An antibody Fv changed step by step against an HTH araC/xylS-type domain-containing protein

The target is an HTH araC/xylS-type domain-containing protein from Paenibacillus, and the sequence shown may be one domain of it.

Target sequence: MTGQSSLRRSIEQSVVPALSARDRFRLVIRYMEDNMGEKLTRQQLAGLLFLHPSYFNRAFKQVYGMSSIQMLRTLRLRRAVQLLEESDHTLEQIAAACGFGEANYFNKVFKERAGQTPGEYRNRMNLNRSVNE

Starting antibody, heavy chain (HC) and light chain (LC): VH: EVQLVESGGGLVQPGGSLRLSCAASGFLVEYFAIHWVRQAPGKGLEWVASIDPVYSEKYYADSVKGRFTISADTSKNTAYLQMNSLRAEDTAVYYCAREDNPDLREGFAYWGQGTLVTVSS VL: DIQMTQSPSSLSASVGDRVTITCRASQSIGNRLAWYQQKPGKAPKLLIYSASTLQSGVPSRFSGSRSGTDFTLTISSLQPEDFATYYCQQVYDIRGITFGQGTKVEIK

A model of the two together, with the target as the first chain:
């Protein structure tokens, strides 16, 4: 609740008086990045811009080429990849931090898209870094 | 509306270089994998390279490794294929392509119209 | 690399015929198989993804199926606009995507 109220004030207090729909949606992207560890719904995301969910979904997809929920998953995976490369966080820690919940679910989602487990990915990236150094 | 437009093809001598562009609209290249596929005259389709911004990865077919470099410029919403040390067998129409659903490995729903590269002395 | 072997290389058929094209993967790829149609001078068009799921806007006379590493594209009743070359593609190994060599469907 408090986080949404702060974001609404931030959006309303944005300095640029002629913000486009694209610029306002960019603020929603930032909200997703800042809050991806939490449960986020279509209704909550549309509500940040005072839009009906149906209109929000269509307009968002027109700008980004994917739904807001697909974008959220993409951002979660990108952050997970960053943590796999840049930290010693366990898979459980990464899953929680990125909003996947448990490591088993994170493992499944990551493998479905990447064709490899997060552990396999991390090992391959460490080998590539050694070779390129 | 999703569109991909290739440019930069032309005639080049063996050992030469070209840079192909894939200008995107209707989506942002920083959130989607972009693929290059080529087709030599009268031949089938051959995958060449991919850039995947989610995994910060670039993939290349063995036939082009070390000679071709894929990249993207998010400010121009454009992907590039830098082709060096060109050979006669690189002569082809080059397409860029994208999946429909970025979450799944489903094949390429969107294609450009292609740009012709001819490598001939 | 995963090899995709299409058969036949070409076939002749009449409007209204049932046409079957097969594609065999050199290893297990699950359902990570797509089918494309290509007409001369045009980019490929995605018909089927995930082995059997019809892409939006593709006529229902097209269908795909899988049995192990064998994949089939079927056109239940060939139409004049279906004379084209067809390709399968594996997307199981994103580090080495490969296509079948193609099947040309010609008018008899």
């Amino acid at each position: 609740m408090t986080g949404q109220s702060s974001l609404r004030r931030s959006i309303e207090q944005s300095v640029v008086p002629a913000l486009s729909a694209r610029d306002r949606f960019r603020l929603v992207i930032r909200y997703m990045e800042d809050n991806m560890g939490e449960k986020l719904t279509r209704q909550q995301l549309a509500g940040l811009l005072f839009l009906h969910p149906s209109y929000f979904n269509r307009a968002f997809k027109q700008v980004y080429g994917m739904s807001s929920i697909q974008m959220l998953r993409t951002l979660r995976l990108r952050r997970a990849v960053q943590l796999l490369e840049e930290s010693d966080h366990t898979l459980e820690q990464i899953a929680a931090a990125c909003g996947f919940g448990e490591a088993n679910y994170f493992n499944k989602v990551f493998k479905e898209r990447a064709g490899q487990t997060p552990g396999e990915y991390r090992n391959r990236m460490n080998l590539n870094r050694s070779v390129n150094e | 509306e999703v569109q991909l437009v290739e440019s930069g093809g032309g005639l080049v001598q063996p050992g030469g270089s070209l840079r192909l562009s894939c200008a995107a609209s209707g989506f942002l290249v920083e959130y989607f994998a972009i693929h290059w596929v080529r087709q030599a005259p009268g031949k089938g389709l051959e995958w060449v390279a991919s850039i995947d911004p989610v995994y910060s990865e670039k993939y290349y077919a063995d036939s082009v490794k070390g000679r071709f470099t894929i990249s993207a410029d998010t400010s121009k919403n454009t992907a590039y294929l830098q082709m060096n040390s060109l050979r006669a067998e690189d002569t082809a129409v080059y397409y860029c392509a994208r999946e429909d659903n970025p979450d799944l490995r489903e094949g390429f729903a969107y294609w450009g119209q292609g740009t012709l590269v001819t490598v001939s002395s | 690399d995963i090899q995709m072997t299409q058969s036949p290389s070409s076939l002749s058929a009449s409007v209204g015929d049932r046409v079957t094209i097969t594609c065999r993967a050199s290893q297990s790829i699950g359902n990570r198989l797509a089918w494309y149609q290509q007409k001369p001078g045009k980019a490929p068009k995605l018909l089927i993804y995930s082995a059997s799921t019809l892409q939006s806007g593709v006529p229902s006379r097209f269908s795909g199926s899988r049995s192990g590493t064998d994949f089939t594209l079927t056109i239940s009743s060939l139409q004049p606009e279906d004379f084209a070359t067809y390709y399968c593609q594996q997307v199981y190994d994103i580090r080495g995507i490969t296509f079948g060599q193609g099947t040309k469907v010609e008018i008899k």

The structures and the effects of every mutation described here are computed from modelled interfaces; none has been measured in the laboratory. Residues are numbered sequentially along each chain, and antibody residues carry the prefix HC or LC.

Under the HC E57Q variant, interaction with the target is predicted to be favoured, and this mutant becomes the current lead. The mutation sits in CDR-H2. HC Glu57 forms a salt bridge with the target's Arg124; HC Gln57 gives that up and packs against the target's Tyr121 instead. Losing a salt bridge would usually be expected to cost something, so the contacts alone do not explain the gain. One possible reason is that a neutral side chain gives up less when it leaves water for the interface.

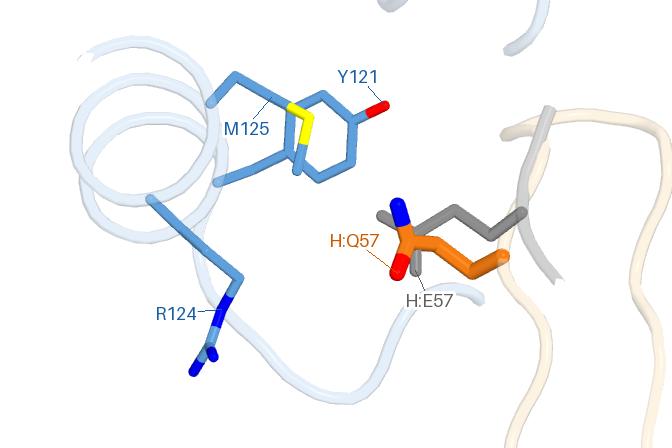
HC E57Q, with the old side chain in gray, the new one in orange and the target's Tyr121, Arg124 and Met125 in blue. Throughout, dashed lines are the polar contacts of just the one model drawn; the discussion ignores those that don't recur across predictions.

The next mutant carries HC D52Q, also in CDR-H2, and its predicted verdict is inconsequential: it ranks about level with the current lead, which stays as it was. HC Asp52 makes a salt bridge with the target's Arg113. HC Gln52 is neutral and keeps no steady contact with the target, and HC Tyr31 also loses its packing on the target's Tyr64. Why these losses carry no visible penalty is not clear from the contacts. The salt bridge may simply add little here once the cost of removing water from both charges is counted.

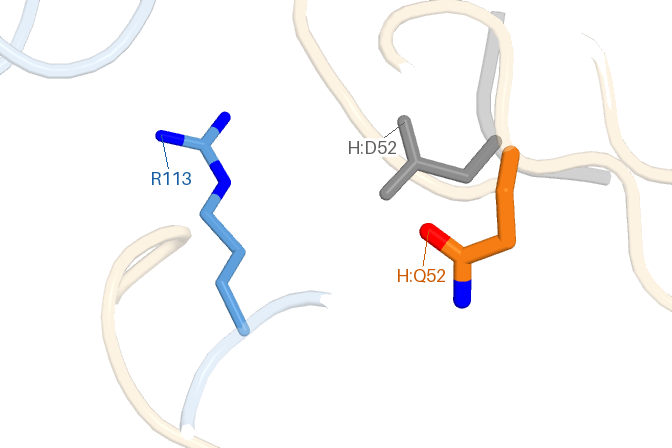
HC D52Q beside the target's Arg113.

It is through HC R105Y that the binder is modified next, in CDR-H3, and its predicted affinity for the target falls. The current lead is kept. HC Arg105 packs on the target's Glu112 and its side chain hydrogen-bonds to the backbone of that same residue. HC Tyr105 loses both contacts and packs on the target's Arg113. A likely reason is charge: arginine is positive and suits a site beside an acidic glutamate, whereas tyrosine brings no charge to offer it.

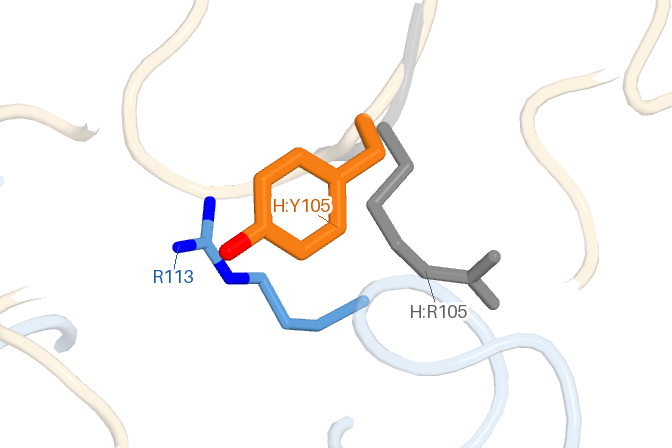
HC R105Y near the target's Arg113, with the old binder laid onto the new pose.

HC Q57L returns to the CDR-H2 position changed in the first mutant. Predicted verdict: neutral, so the current lead remains. HC Gln57 packs on the target's Tyr121; HC Leu57 packs on both Tyr121 and Ala114, and nearby HC Tyr55 picks up packing on the target's Leu77. The extra greasy contact brings no clear benefit. Perhaps what leucine gains in packing is offset by the loss of glutamine's polar group at a site that can use either.

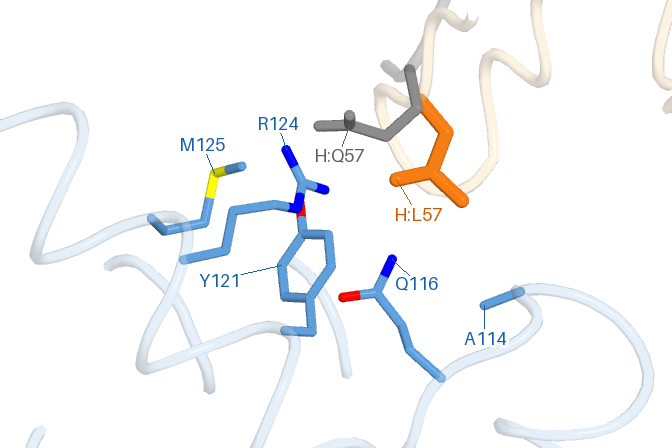
HC Q57L with the target's Ala114, Gln116, Tyr121, Arg124 and Met125.

Under the HC R98S variant, interaction with the target is predicted to be disfavoured, and the mutant is set aside. This residue lies at the start of CDR-H3. HC Arg98 has only a marginal contact with the target's Gly65, and HC Ser98 has no steady one. Elsewhere, HC Tyr31 gains packing on the target's Met66 and HC Asp103 gains packing on Gln70, while HC Arg105 loses its hydrogen bond to the backbone of Glu112. So little direct contact is at stake that the effect may be indirect, with the smaller serine supporting the loop less well.

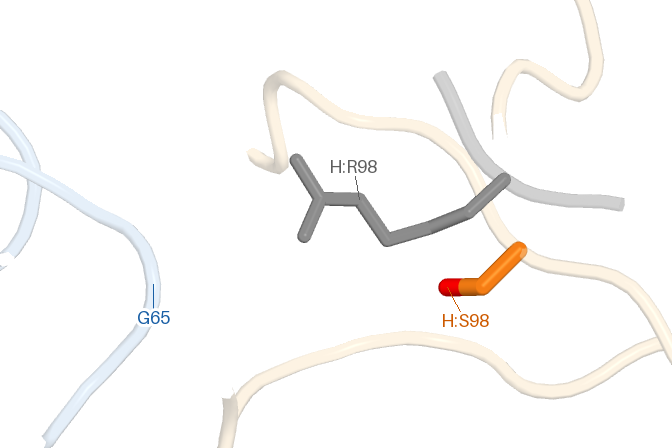
HC R98S near the target's Gly65.

The next mutant combines two neighbouring CDR-H2 mutations, HC Y55F and HC S56R; its predicted verdict is beneficial, and it becomes the current lead. HC Tyr55 packs on the target's Val81, Arg113 and Ala114. HC Phe55 keeps all three and adds Leu77 and Phe110, while the backbone hydrogen bond to Tyr121 survives. HC Ser56 has no steady contact, but HC Arg56 forms a salt bridge with the target's Glu85. Both changes look chemically sensible, one greasier against a greasy patch and one positive against an acid. Because they arrive together, the gain cannot be assigned to either.

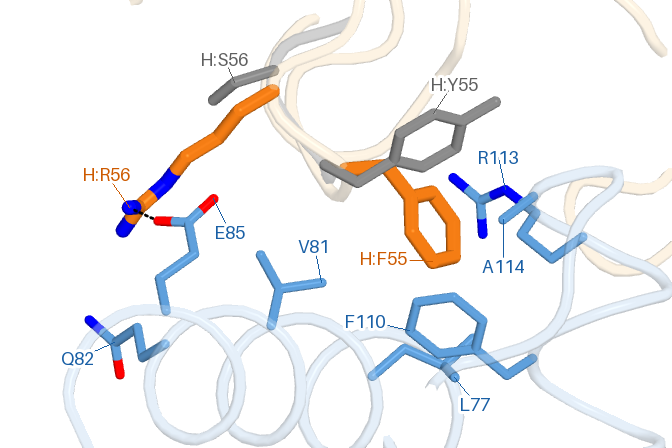
HC Y55F and HC S56R with the target's Leu77, Val81, Gln82, Glu85, Phe110, Arg113 and Ala114.

It is through HC Y31E, in CDR-H1, that the binder is modified now, and its predicted affinity for the target falls by a large margin. The current lead stands. HC Tyr31 packs on the target's Met71 and Thr74, and its backbone hydrogen-bonds to Arg113. With HC Glu31, the model no longer places the antibody on the target with any confidence, so there are no new contacts to interpret. The probable reason is that a charged, non-aromatic glutamate cannot replace the broad tyrosine ring against Met71.

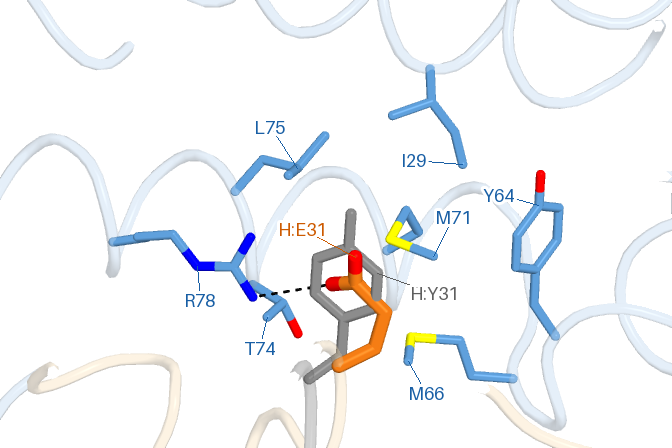
HC Y31E with the target's Ile29, Tyr64, Met66, Met71, Thr74, Leu75 and Arg78.

The next mutant pairs HC G26N in CDR-H1 with HC D103Y in CDR-H3. Predicted verdict: a large loss, and the current lead is unchanged. HC Gly26 shares a backbone-to-backbone hydrogen bond with the target's Gly65; HC Asn26 hydrogen-bonds to Gln62 instead. HC Asp103 packs on the target's Arg73 and forms a salt bridge with it. HC Tyr103 keeps the packing, adds Gln70 and has a hydrogen bond to Arg73 in place of the salt bridge. Further away, HC Asn101 loses its hydrogen bond to Gln70, HC Arg105 loses the one to the backbone of Glu112 and now lies near the like-charged Arg113, and HC Tyr31 loses Thr74. HC Phe55 gains Tyr121. Replacing an acid that faces an arginine may contribute, but the two mutations are not separated.

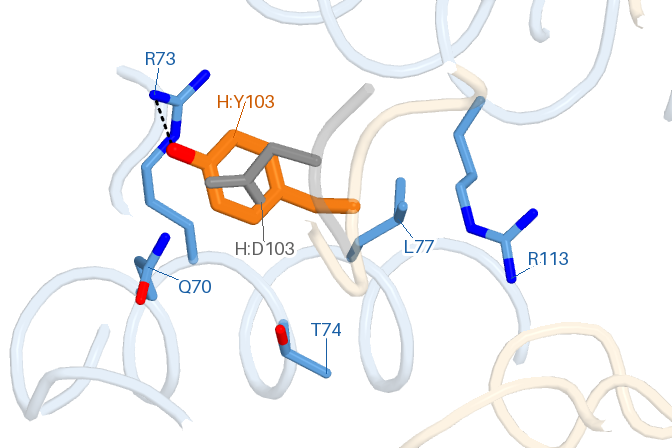
HC D103Y with the target's Gln70, Arg73, Thr74, Leu77 and Arg113.

Under the HC D52P variant, interaction with the target is predicted to be disfavoured, and the current lead is retained. As with glutamine earlier, the salt bridge from HC Asp52 to the target's Arg113 disappears and the new residue has no steady contact. This time the neighbours shift too: HC Phe55 loses its backbone hydrogen bond to Tyr121 but packs on that residue, HC Val54 loses Arg78, and HC Tyr31 exchanges Thr74 for Arg78. HC Glu30 gains a backbone hydrogen bond to Arg78. Since glutamine is tolerated in an earlier lead, proline's rigidity may matter more than the missing charge.

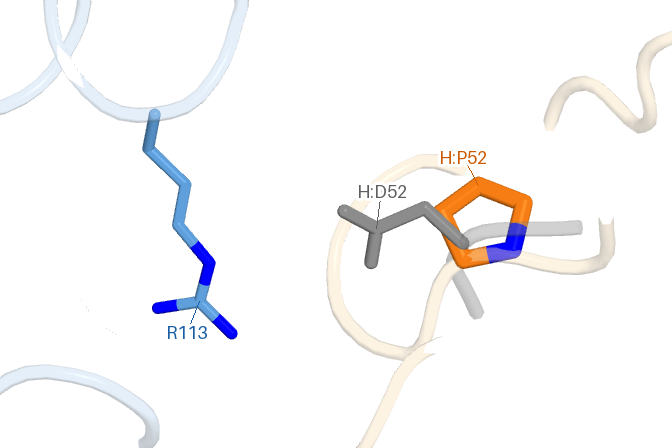
HC D52P beside the target's Arg113.

The next mutant carries HC V54P, again in CDR-H2, and its predicted verdict is inconsequential; the current lead stays. HC Val54 packs on the target's Leu77 and Arg78, whereas HC Pro54 packs on Thr74. Around it, HC Arg56 gains packing on Gln82 and a salt bridge with Glu86, and LC Ile94 gains packing on Ala114. Against that, HC Leu104 loses its packing on Glu112 and LC Arg32 loses a salt bridge with the same residue. These gains and losses may roughly cancel.

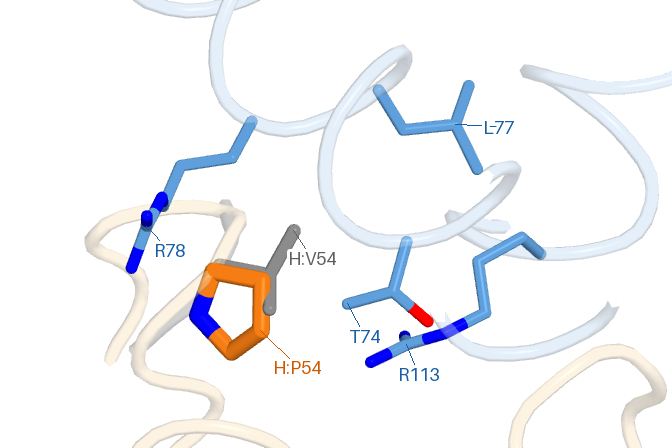
HC V54P with the target's Thr74, Leu77, Arg78 and Arg113.

It is through HC N101H and HC P102I, side by side in CDR-H3, that the binder is modified next, and its predicted affinity for the target falls. The current lead is kept. HC Asn101 hydrogen-bonds to the target's Gln70, but HC His101 has no steady contact. HC Ile102 keeps the packing of HC Pro102 on Met66 and the backbone hydrogen bond to Arg113, and adds Thr74. HC Tyr31 loses Thr74, while HC Phe55 gains Tyr121. The lost polar contact to Gln70 is a plausible cause, though the pair leaves the blame unsettled.

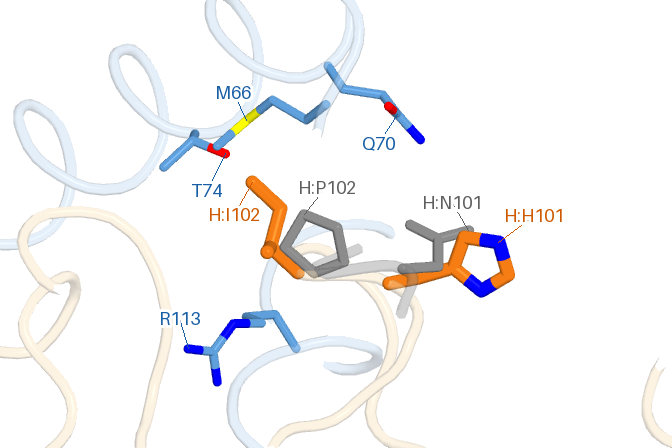
HC P102I and HC N101H with the target's Met66, Gln70, Thr74 and Arg113.

HC F55M revisits the CDR-H2 position last occupied by phenylalanine. Predicted verdict: gain, and this mutant becomes the current lead. HC Phe55 packs on the target's Leu77, Val81, Phe110, Arg113 and Ala114, with a backbone hydrogen bond to Tyr121. HC Met55 keeps the first four but loses Ala114 and the hydrogen bond. Its neighbours gain: HC Val54 packs on Thr74, HC Arg56 packs on Val81, and the side chain of HC Gln57 hydrogen-bonds to the backbone of Ala114. Methionine is greasy but slimmer and more flexible than phenylalanine, which may let the surrounding loop settle better.

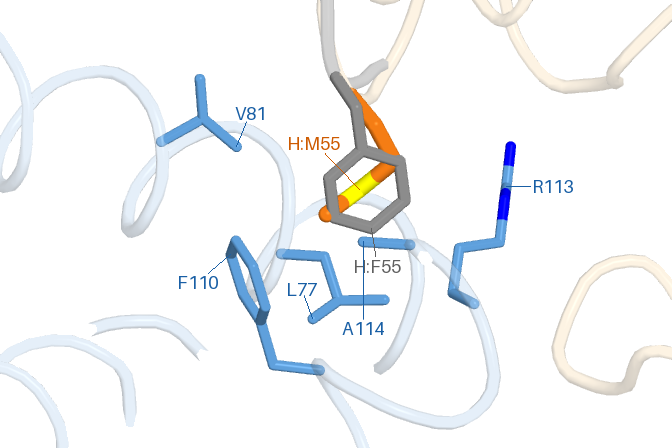
HC F55M with the target's Leu77, Val81, Phe110, Arg113 and Ala114.

Under the variant joining HC F32W in CDR-H1 with HC D52I in CDR-H2, interaction with the target is predicted to be disfavoured, and the current lead stays. HC Trp32 keeps the packing of HC Phe32 on the target's Gly65 and Met66 and adds a side-chain hydrogen bond to the backbone of Tyr64. HC Ile52 packs on Arg113 but cannot form the salt bridge that HC Asp52 makes. HC Tyr31 loses its backbone hydrogen bond to Arg113, HC Val54 loses its packing there, and HC Gln57 trades its hydrogen bond to Ala114 for packing on Tyr121. HC Tyr59 gains hydrogen bonds to Gln116 and the backbone of Ala114. Loss of the charge pairing may contribute, but neither mutation is tested alone.

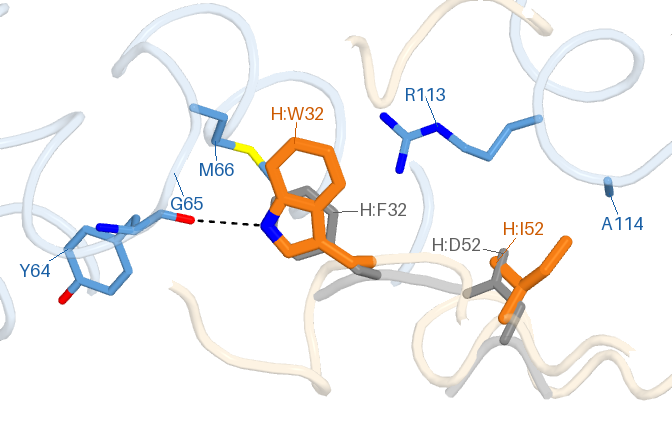
HC F32W and HC D52I with the target's Tyr64, Gly65, Met66, Arg113 and Ala114.

The next mutant carries LC I94W, in CDR-L3, and its predicted verdict is inconsequential, so the current lead is not replaced. LC Ile94 packs on the target's Ala114 and Gly115. LC Trp94 keeps both, adds packing on Gln116 and forms a side-chain hydrogen bond to the backbone of Gly115. The added contacts do not show up as a benefit; the cost of fitting so large a side chain may offset them.

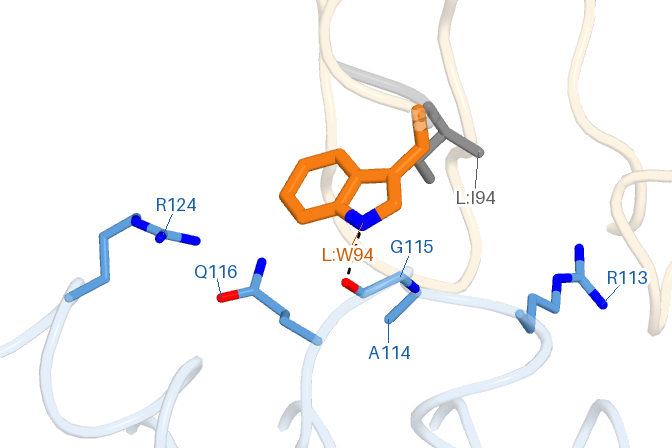
LC I94W with the target's Arg113, Ala114, Gly115, Gln116 and Arg124.

The best design overall is therefore the HC F55M mutant, which differs from the starting antibody by HC Y55M, S56R and E57Q. It is predicted to be far better than the start, with a confidently modelled interface.

Final antibody, heavy and light chains: VH: EVQLVESGGGLVQPGGSLRLSCAASGFLVEYFAIHWVRQAPGKGLEWVASIDPVMRQKYYADSVKGRFTISADTSKNTAYLQMNSLRAEDTAVYYCAREDNPDLREGFAYWGQGTLVTVSS VL: DIQMTQSPSSLSASVGDRVTITCRASQSIGNRLAWYQQKPGKAPKLLIYSASTLQSGVPSRFSGSRSGTDFTLTISSLQPEDFATYYCQQVYDIRGITFGQGTKVEIK

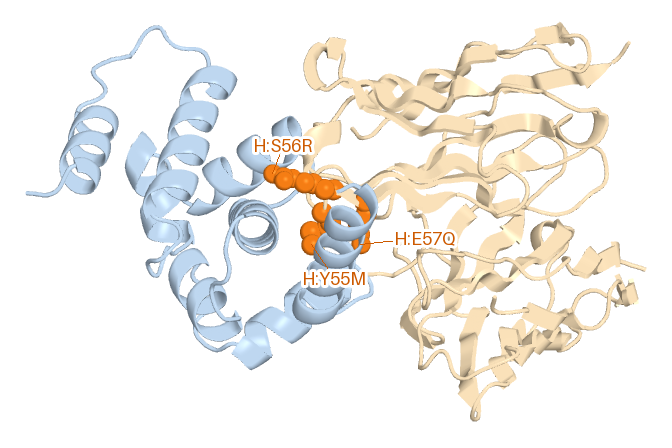
The whole final complex, with the target in pale blue, the binder in pale orange and the side chains that differ from the start as orange spheres.

For this target, the predictions favor a binder built around the heavy chain. At HC31, keep the aromatic tyrosine over Met71 and Thr74, and avoid glutamate. At HC55, choose a greasy side chain for the patch formed by Leu77, Val81 and Phe110; methionine is favoured over phenylalanine. At HC56, arginine suits the acidic Glu85, though its benefit is known only alongside a change at HC55. At HC57, prefer neutral glutamine to glutamate; leucine does about as well.

At HC52, aspartate pairs with Arg113 and is a sound default. Glutamine is tolerated, proline is disfavoured, and isoleucine is seen only in a losing pair. HC54 accepts valine or proline. In CDR-H3, keep arginine at HC98 and at HC105, where it sits beside Glu112. Asn101, Pro102 and Asp103 are also best left alone, although the evidence comes from paired mutations, as it does for Gly26 and Phe32. On the light chain, LC94 takes isoleucine or tryptophan equally well. Above all, extra contacts are not a reliable sign of a better predicted binder: fit and charge matter as well.